Mutating a minibinder against a Bacillus subtilis EIIA domain

The target is the PTS EIIA type-1 domain of the beta-glucoside-specific EIIBCA component from Bacillus subtilis.

Target sequence: DGVFSAGVMGKGFAIEPEEGEVVSPVRGSVTTIFKTKHAIGITSDQGAEILIHIGLDTVKLEGQWFTAHIKEGDKVAPGDPLVSFDLEQIKAAGYDVITPVIVTN

Starting binder sequence: SRILNYRVDVDYDKKTLSIIPFVELNGEKVDPSSAKVDPTPGNRFLVVLPDPEGRRFFVVVDLAKLEKSPNGSVDRSGDEVRFTVDLDVVVDD

Co-folded model of the target and the binder:
């Protein structure tokens, strides 16, 4: 899959998760977490702005089956848990769980 | 490499979380169900565009930047946000 970033084409990757947990790919701080917890913004120590978006159209779940383990302002390191989600329930409800990880700046 | 020209028109209602995309690829309408648009933090939207060859392209549209860009427009009215953006996707075949 190809991945491109906001208003300027950039690089990233997409993960098809086999488990219902997303961890930080970098050392940095959490700059945003959406109220529905499906999307997280991280600014790395080097200044890269990273969007992690769990699934497609999953904002419509309104936070159902998502649990955040971090809040805005938290410091994170690679591998630190960010959000847990019920992979099987989300798929059973008809949602794609592909998770793009995009550098936005 | 090739350039795929997308025109994306999105109507978003923040109150109901309703998002209605209209997408053209190289001037031809794309099935709306093959595209996805999600609001994301920071006045941004994740836009997922279908590739005729089966890829998916993930683009983040920042409305603040779009308002300052010749590539599109943003119109706000109450709880409704509508934006239009022209995107060029470079594909290496």
């Amino acid at each position: 899959d190809g991945v491109f970033s906001a208003g300027v084409m950039g690089k990233g990757f997409a993960i098809e998760p086999e488990e219902g947990e997303v961890v930080s790919p970098v050392r940095g701080s959490v700059t945003t977490i959406f109220k529905t917890k499906h999307a997280i913004g991280i600014t790395s120590d080097q200044g890269a702005e990273i969007l992690i978006h769990i699934g497609l159209d999953t904002v419509k779940l309104e936070g159902q089956w998502f649990t955040a383990h971090i809040k805005e302002g938290d410091k994170v390191a690679p591998g630190d848990p960010l959000v847990s989600f019920d992979l099987e329930q989300i798929k059973a409800a008809g949602y794609d769980v592909i998770t793009p990880v995009i550098v936005t700046n | 490499s090739r350039i795929l020209n997308y025109r994306v028109d999105v109507d978003y209602d923040k109150k109901t979380l309703s998002i209605i995309p209209f997408v053209e690829l190289n001037g031809e309408k794309v099935d709306p169900s093959s595209a996805k648009v999600d609001p994301t933090p920071g006045n941004r939207f994740l836009v997922v565009l279908p590739d005729p060859e089966g890829r998916r392209f993930f683009v983040v549209v920042d409305l603040a930047k779009l308002e300052k860009s010749p590539n599109g427009s943003v119109d706000r009215s109450g709880d409704e946000v509508r934006f239009t953006v022209d995107l060029d996707v470079v594909v290496d075949d």

Nothing here has been tested at the bench, so all structures and effects on binding are computed predictions.

The first design makes the binder mutation S34L, which is predicted to be tolerated but brings no gain. S34 lies in a loop with no lasting hold on the target. The leucine variant cannot be placed reliably, so its contacts are unknown. The starting binder remains the parent sequence, the best so far and the one to which new mutations are added.

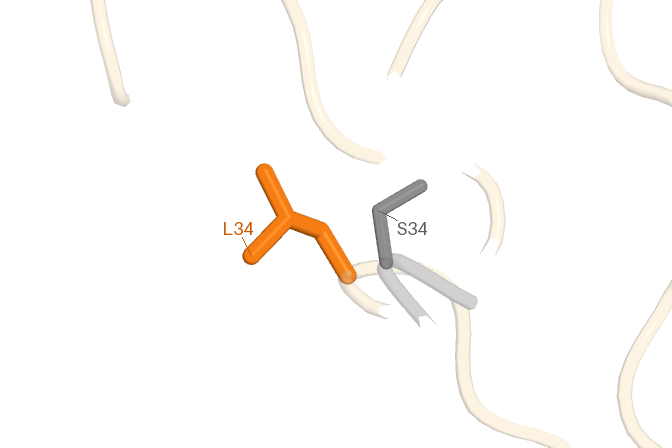
Binder mutation S34L, with the old side chain gray and the new one orange; target residues, blue when shown, are too distant to appear. Here and below, any dashes link polar atoms that lie close in one sampled model; some don't hold up in repeat predictions, and the text doesn't count them.

Combining K36M, R44Q and F57L ranks about level with the parent sequence. In strand 3, M36 keeps the lysine's contact with target L56 and also reaches target D57. In strand 4, Q44 trades a salt bridge with target E49 for packing against target T104, while residue 57 in strand 5 moves from target F4 to G2. Binder residues 58 to 60 pick up contacts too. Gains and losses may cancel, and none of these mutations is kept.

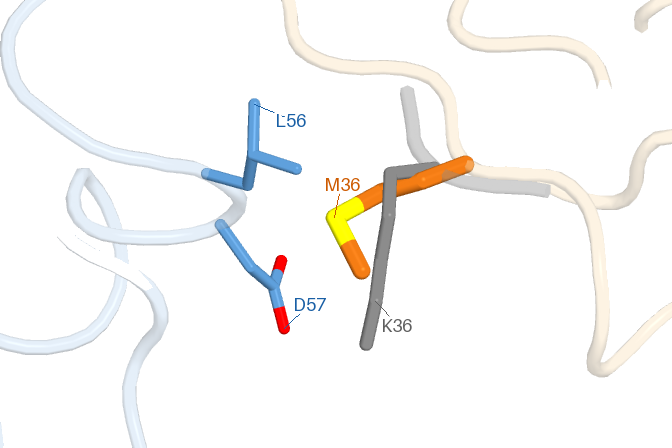
K36M beside target L56 and D57.

V60M is predicted to impair binding and is dropped. The valine, in strand 5, rests against target I102 and T104. The mutant has no dependable modelled position, but a long, flexible methionine may fit poorly where a compact, branched side chain sat.

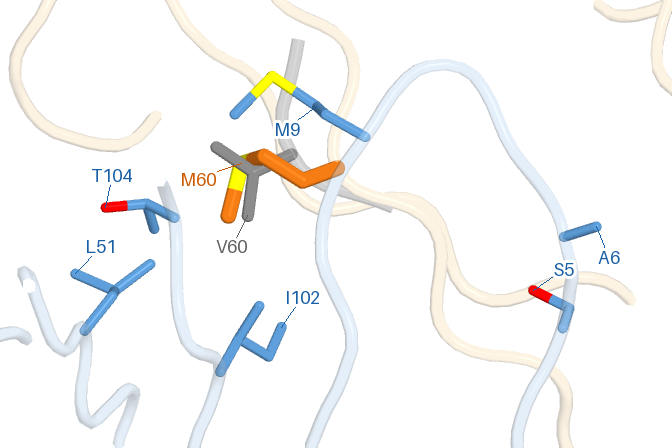
V60M with target residues including M9, I102 and T104.

With D38F, the design ranks lower, so the aspartate stays. From strand 3, D38 hydrogen bonds to target H53 and to the backbone of target D57, despite that residue's like charge. The mutant's placement is uncertain, but phenylalanine cannot make these bonds, which probably matter more than relieving the repulsion.

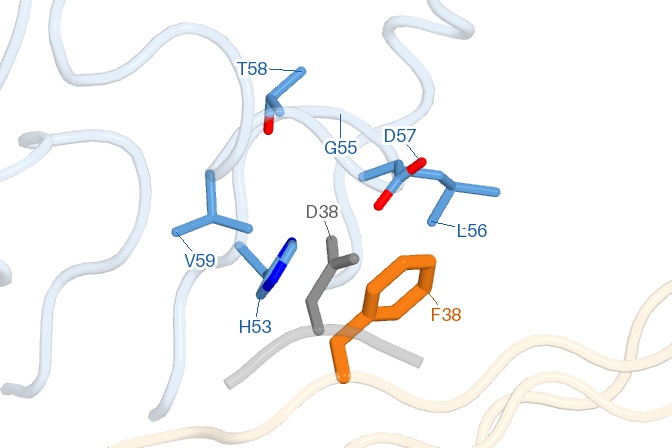
D38F near target H53, L56, D57 and V59.

The pair T40A and R44M is predicted to be advantageous. A40 in strand 3 touches target L51, as the threonine did. M44 gives up the arginine's salt bridge with target E49 and lies against target T104. Less polar side chains may be cheaper to bury here, though neither mutation can be credited alone. Both enter the parent sequence.

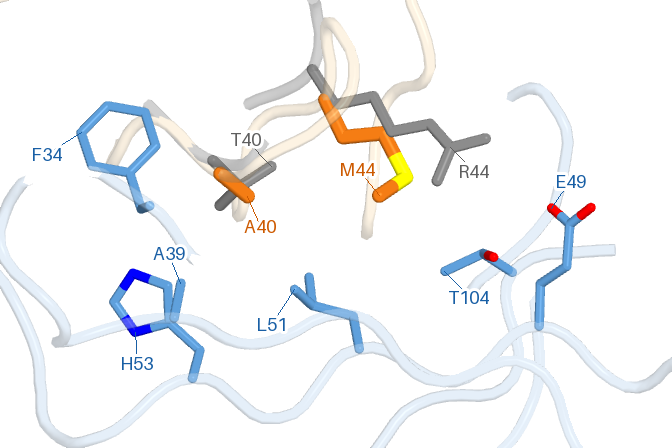
T40A and R44M with target residues including E49, L51 and T104.

D62M is expected to give a much weaker binder and is discarded. D62, in strand 5, forms a backbone-to-backbone hydrogen bond with target G7. Methionine has the same backbone groups, so that contact does not explain the drop by itself, and no trustworthy arrangement of the mutant complex emerges.

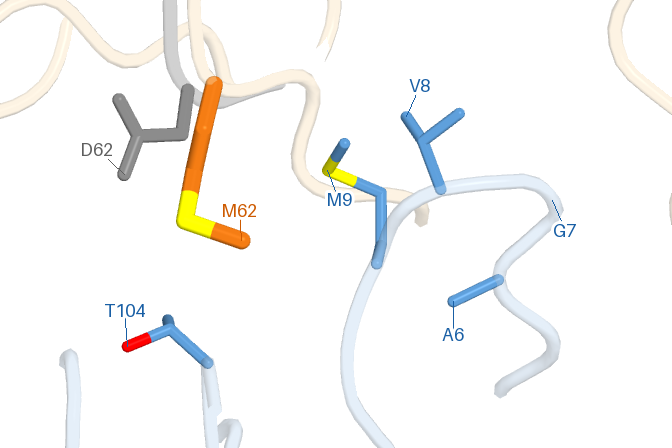
D62M near target G7, V8 and M9.

Together, D38E, F57L and V59F are predicted to be damaging. E38 keeps the aspartate's hydrogen bonds. L57 gains a contact with target F4, and F59 meets target A6 and G7, where the valine only grazed target F4, V8 and M9. However, the binder shifts: its P39 leaves target F34 and V59, and its P41 leaves target A39. These losses may outweigh the added contacts, though no single mutation can be blamed. The parent sequence stands.

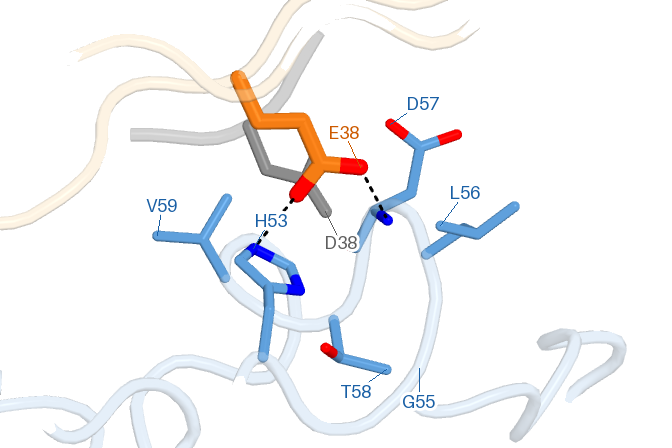
D38E alongside target H53, L56 and D57.

The F22V design ranks slightly higher and becomes the parent sequence. Neither side chain at this strand 2 position consistently touches the target, so the contacts leave the small gain unexplained.

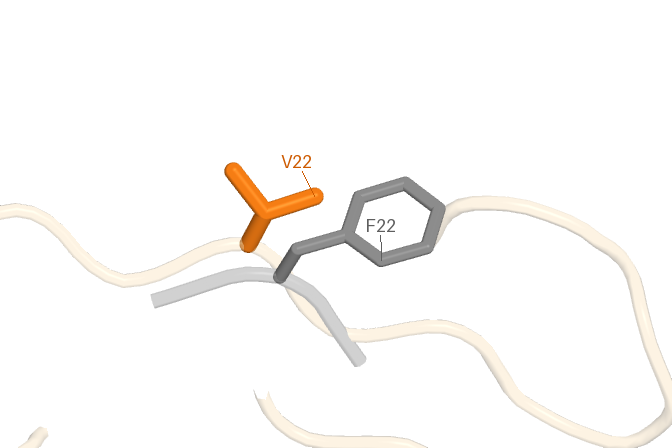
F22V, with no target residue near enough to show.

P39L is predicted to impair binding. The strand 3 proline sits against target F34 and V59, and its backbone hydrogen bonds to target H38. Leucine is also hydrophobic, so the ring's compact shape or its restraint on the backbone may be what counts, although the mutant cannot be positioned well enough to check. Proline is retained.

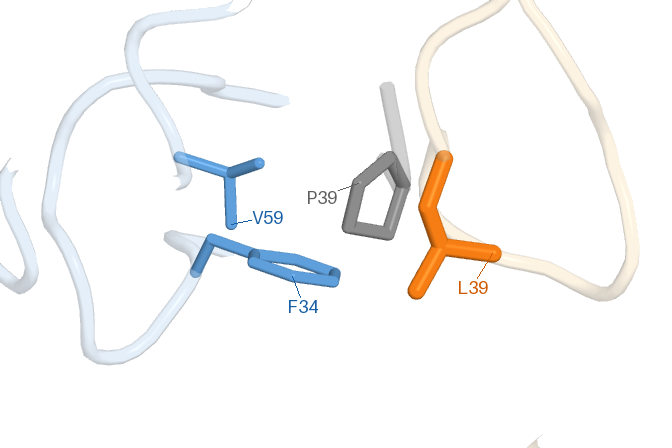
P39L with target F34 and V59.

A design carrying P39S and V90Y ranks far lower and is set aside. It yields no reliable binding geometry. Serine is small and polar and would plausibly lose the proline's packing, in keeping with the leucine result. V90 in strand 7 has no regular target partner, but its replacement could also contribute.

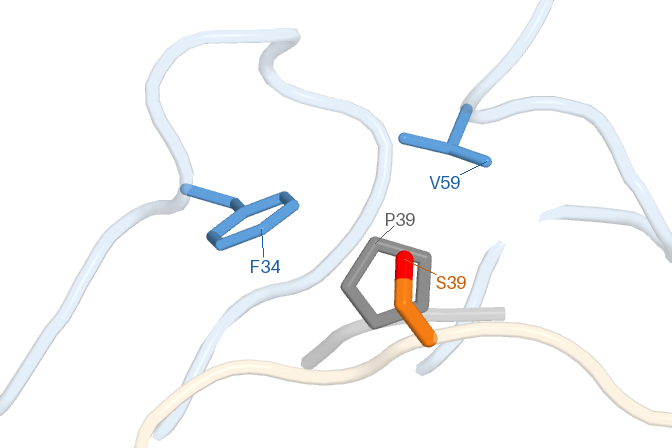
P39S with target F34 and V59.

S18D, F57H and D75T are jointly predicted to improve binding slightly. H57 lies against target V3, whereas the phenylalanine only brushed target G2 and F4. Binder positions 18 and 75, in strands 2 and 6, make no persistent contact before or after. Target L56 gains binder K36 as a partner and loses binder F58. The source of the benefit cannot be isolated, and all three mutations are carried forward.

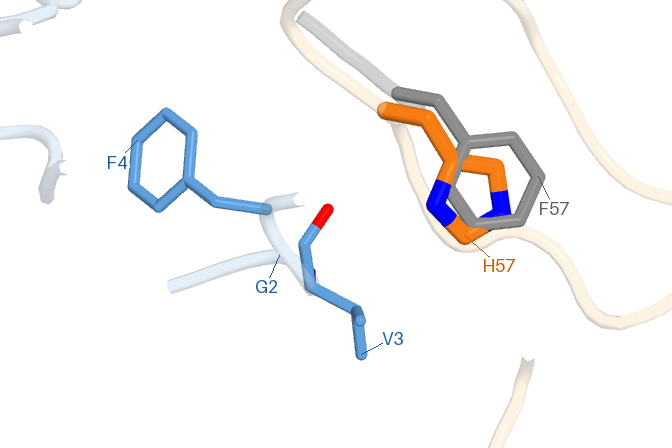
F57H next to target G2, V3 and F4.

With K36Y, the design is expected to be a stronger binder. The lysine packed against target L56 and D57 and formed a salt bridge with the latter. Tyrosine touches both without the charge pairing, while binder P41 loses contact with target I33. A broad, rigid ring may cover this surface better than a flexible chain, which would also fit the lack of gain in the earlier design containing K36M. Y36 joins the parent sequence.

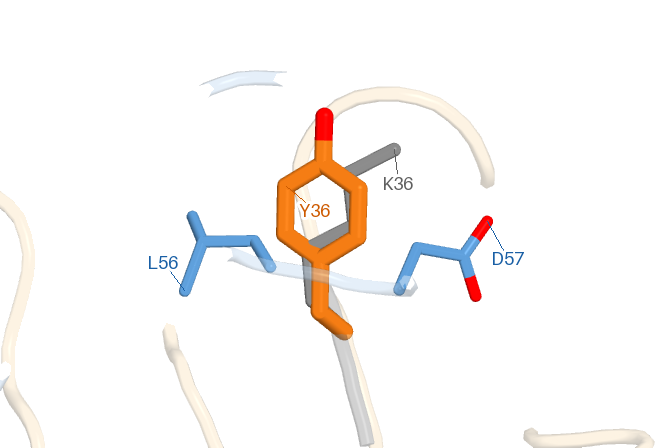
K36Y beside target L56 and D57.

S34L, made in the present parent sequence, ranks lower and is not kept. The loop position stays off the target with either residue. Elsewhere some contacts form, but binder L17 swaps target K35 for E62 and binder V60 loses target T104, so the effect may be indirect. A mutation tolerated in one background need not be tolerated in another.

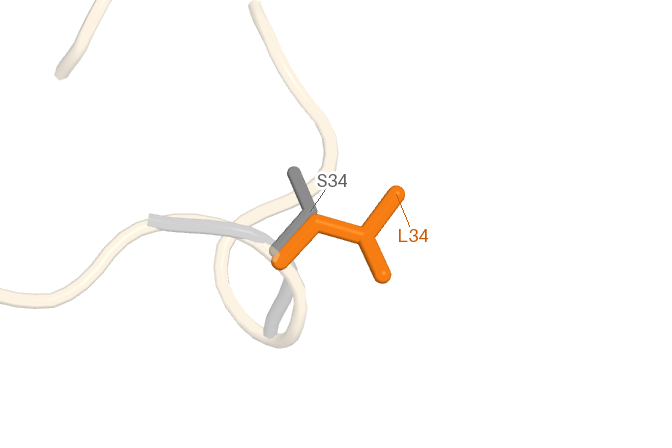
S34L, with no target residue within drawing range.

V48T is predicted to be severely damaging. Both side chains reach target L56 from strand 4, but in the mutant, binder D38 loses its hydrogen bond to target H53, and binder L17 leaves target K35 and V59. Threonine has nearly valine's shape, so the likely cause is a hydroxyl placed against a hydrophobic partner. Valine stays.

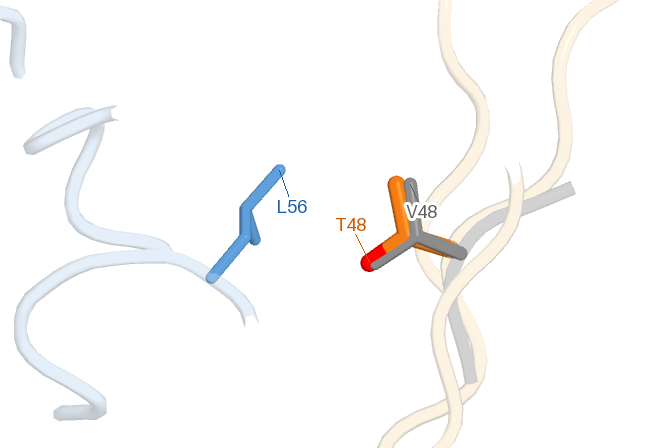
V48T with target L56.

The S73T design is expected to be a weaker binder and is dropped. Neither residue at this strand 6 position engages the target. Binder V61 gains target M9 while binder V60 loses target T104, an exchange that does not clearly account for the result.

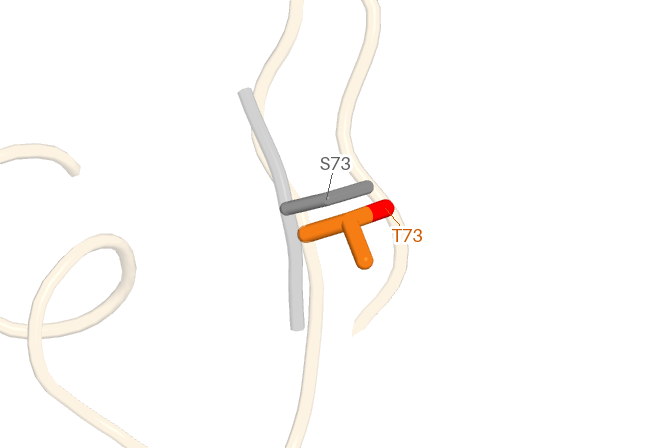
S73T, with no target residue close enough to include.

A40V is predicted to be tolerated, ranking about the same. Valine keeps the alanine's contact with target L51 and adds target A39 and H53. The binder shifts, making new contacts through its D38 and H57, but its P39 loses the hydrogen bond to target H38, and its M44 and L46 leave target T104 and P100, respectively. The extra bulk seems to redistribute contacts without net benefit, and alanine remains.

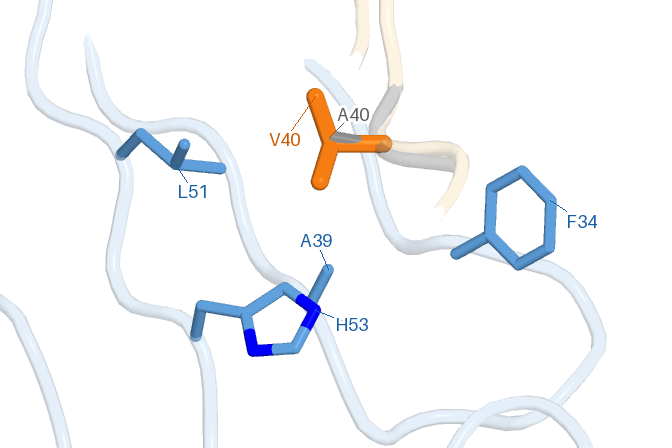
A40V among target F34, A39, L51 and H53.

The best design overall is the one produced by K36Y, carrying S18D, F22V, K36Y, T40A, R44M, F57H and D75T. It ranks far higher than the starting binder, and its interface is predicted with moderate confidence.

Final binder sequence: SRILNYRVDVDYDKKTLDIIPVVELNGEKVDPSSAYVDPAPGNMFLVVLPDPEGRRHFVVVDLAKLEKSPNGSVTRSGDEVRFTVDLDVVVDD

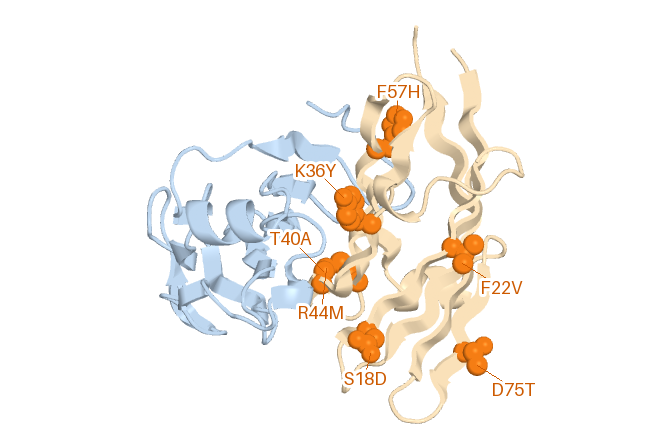
The whole final complex, with the target pale blue, the binder pale orange and side chains that differ from the start as orange spheres.

Against this target, the predictions favor a largely hydrophobic face on binder strands 3 to 5, built around a polar anchor. That anchor is aspartate at 38, hydrogen bonded to target H53 and the backbone of target D57. Around it they favor tyrosine at 36 and nonpolar valine at 48 against target L56, proline at 39 against target F34 and V59, and compact valine at 60 against target M9, I102 and T104. Alanine at 40 and methionine at 44 are favored as a pair, with valine tolerated at 40. Binder L17, P41, L46 and F58 add packing, and binder R56 forms a salt bridge with target D96, though these positions were never varied.

The predictions argue against an aromatic ring at 38, replacing the proline at 39, a hydroxyl at 48, and methionine at 60 or 62. They also caution against treating binder positions away from the target, such as 34 and 73, as free to change, or counting a new contact as a gain before checking what it displaces.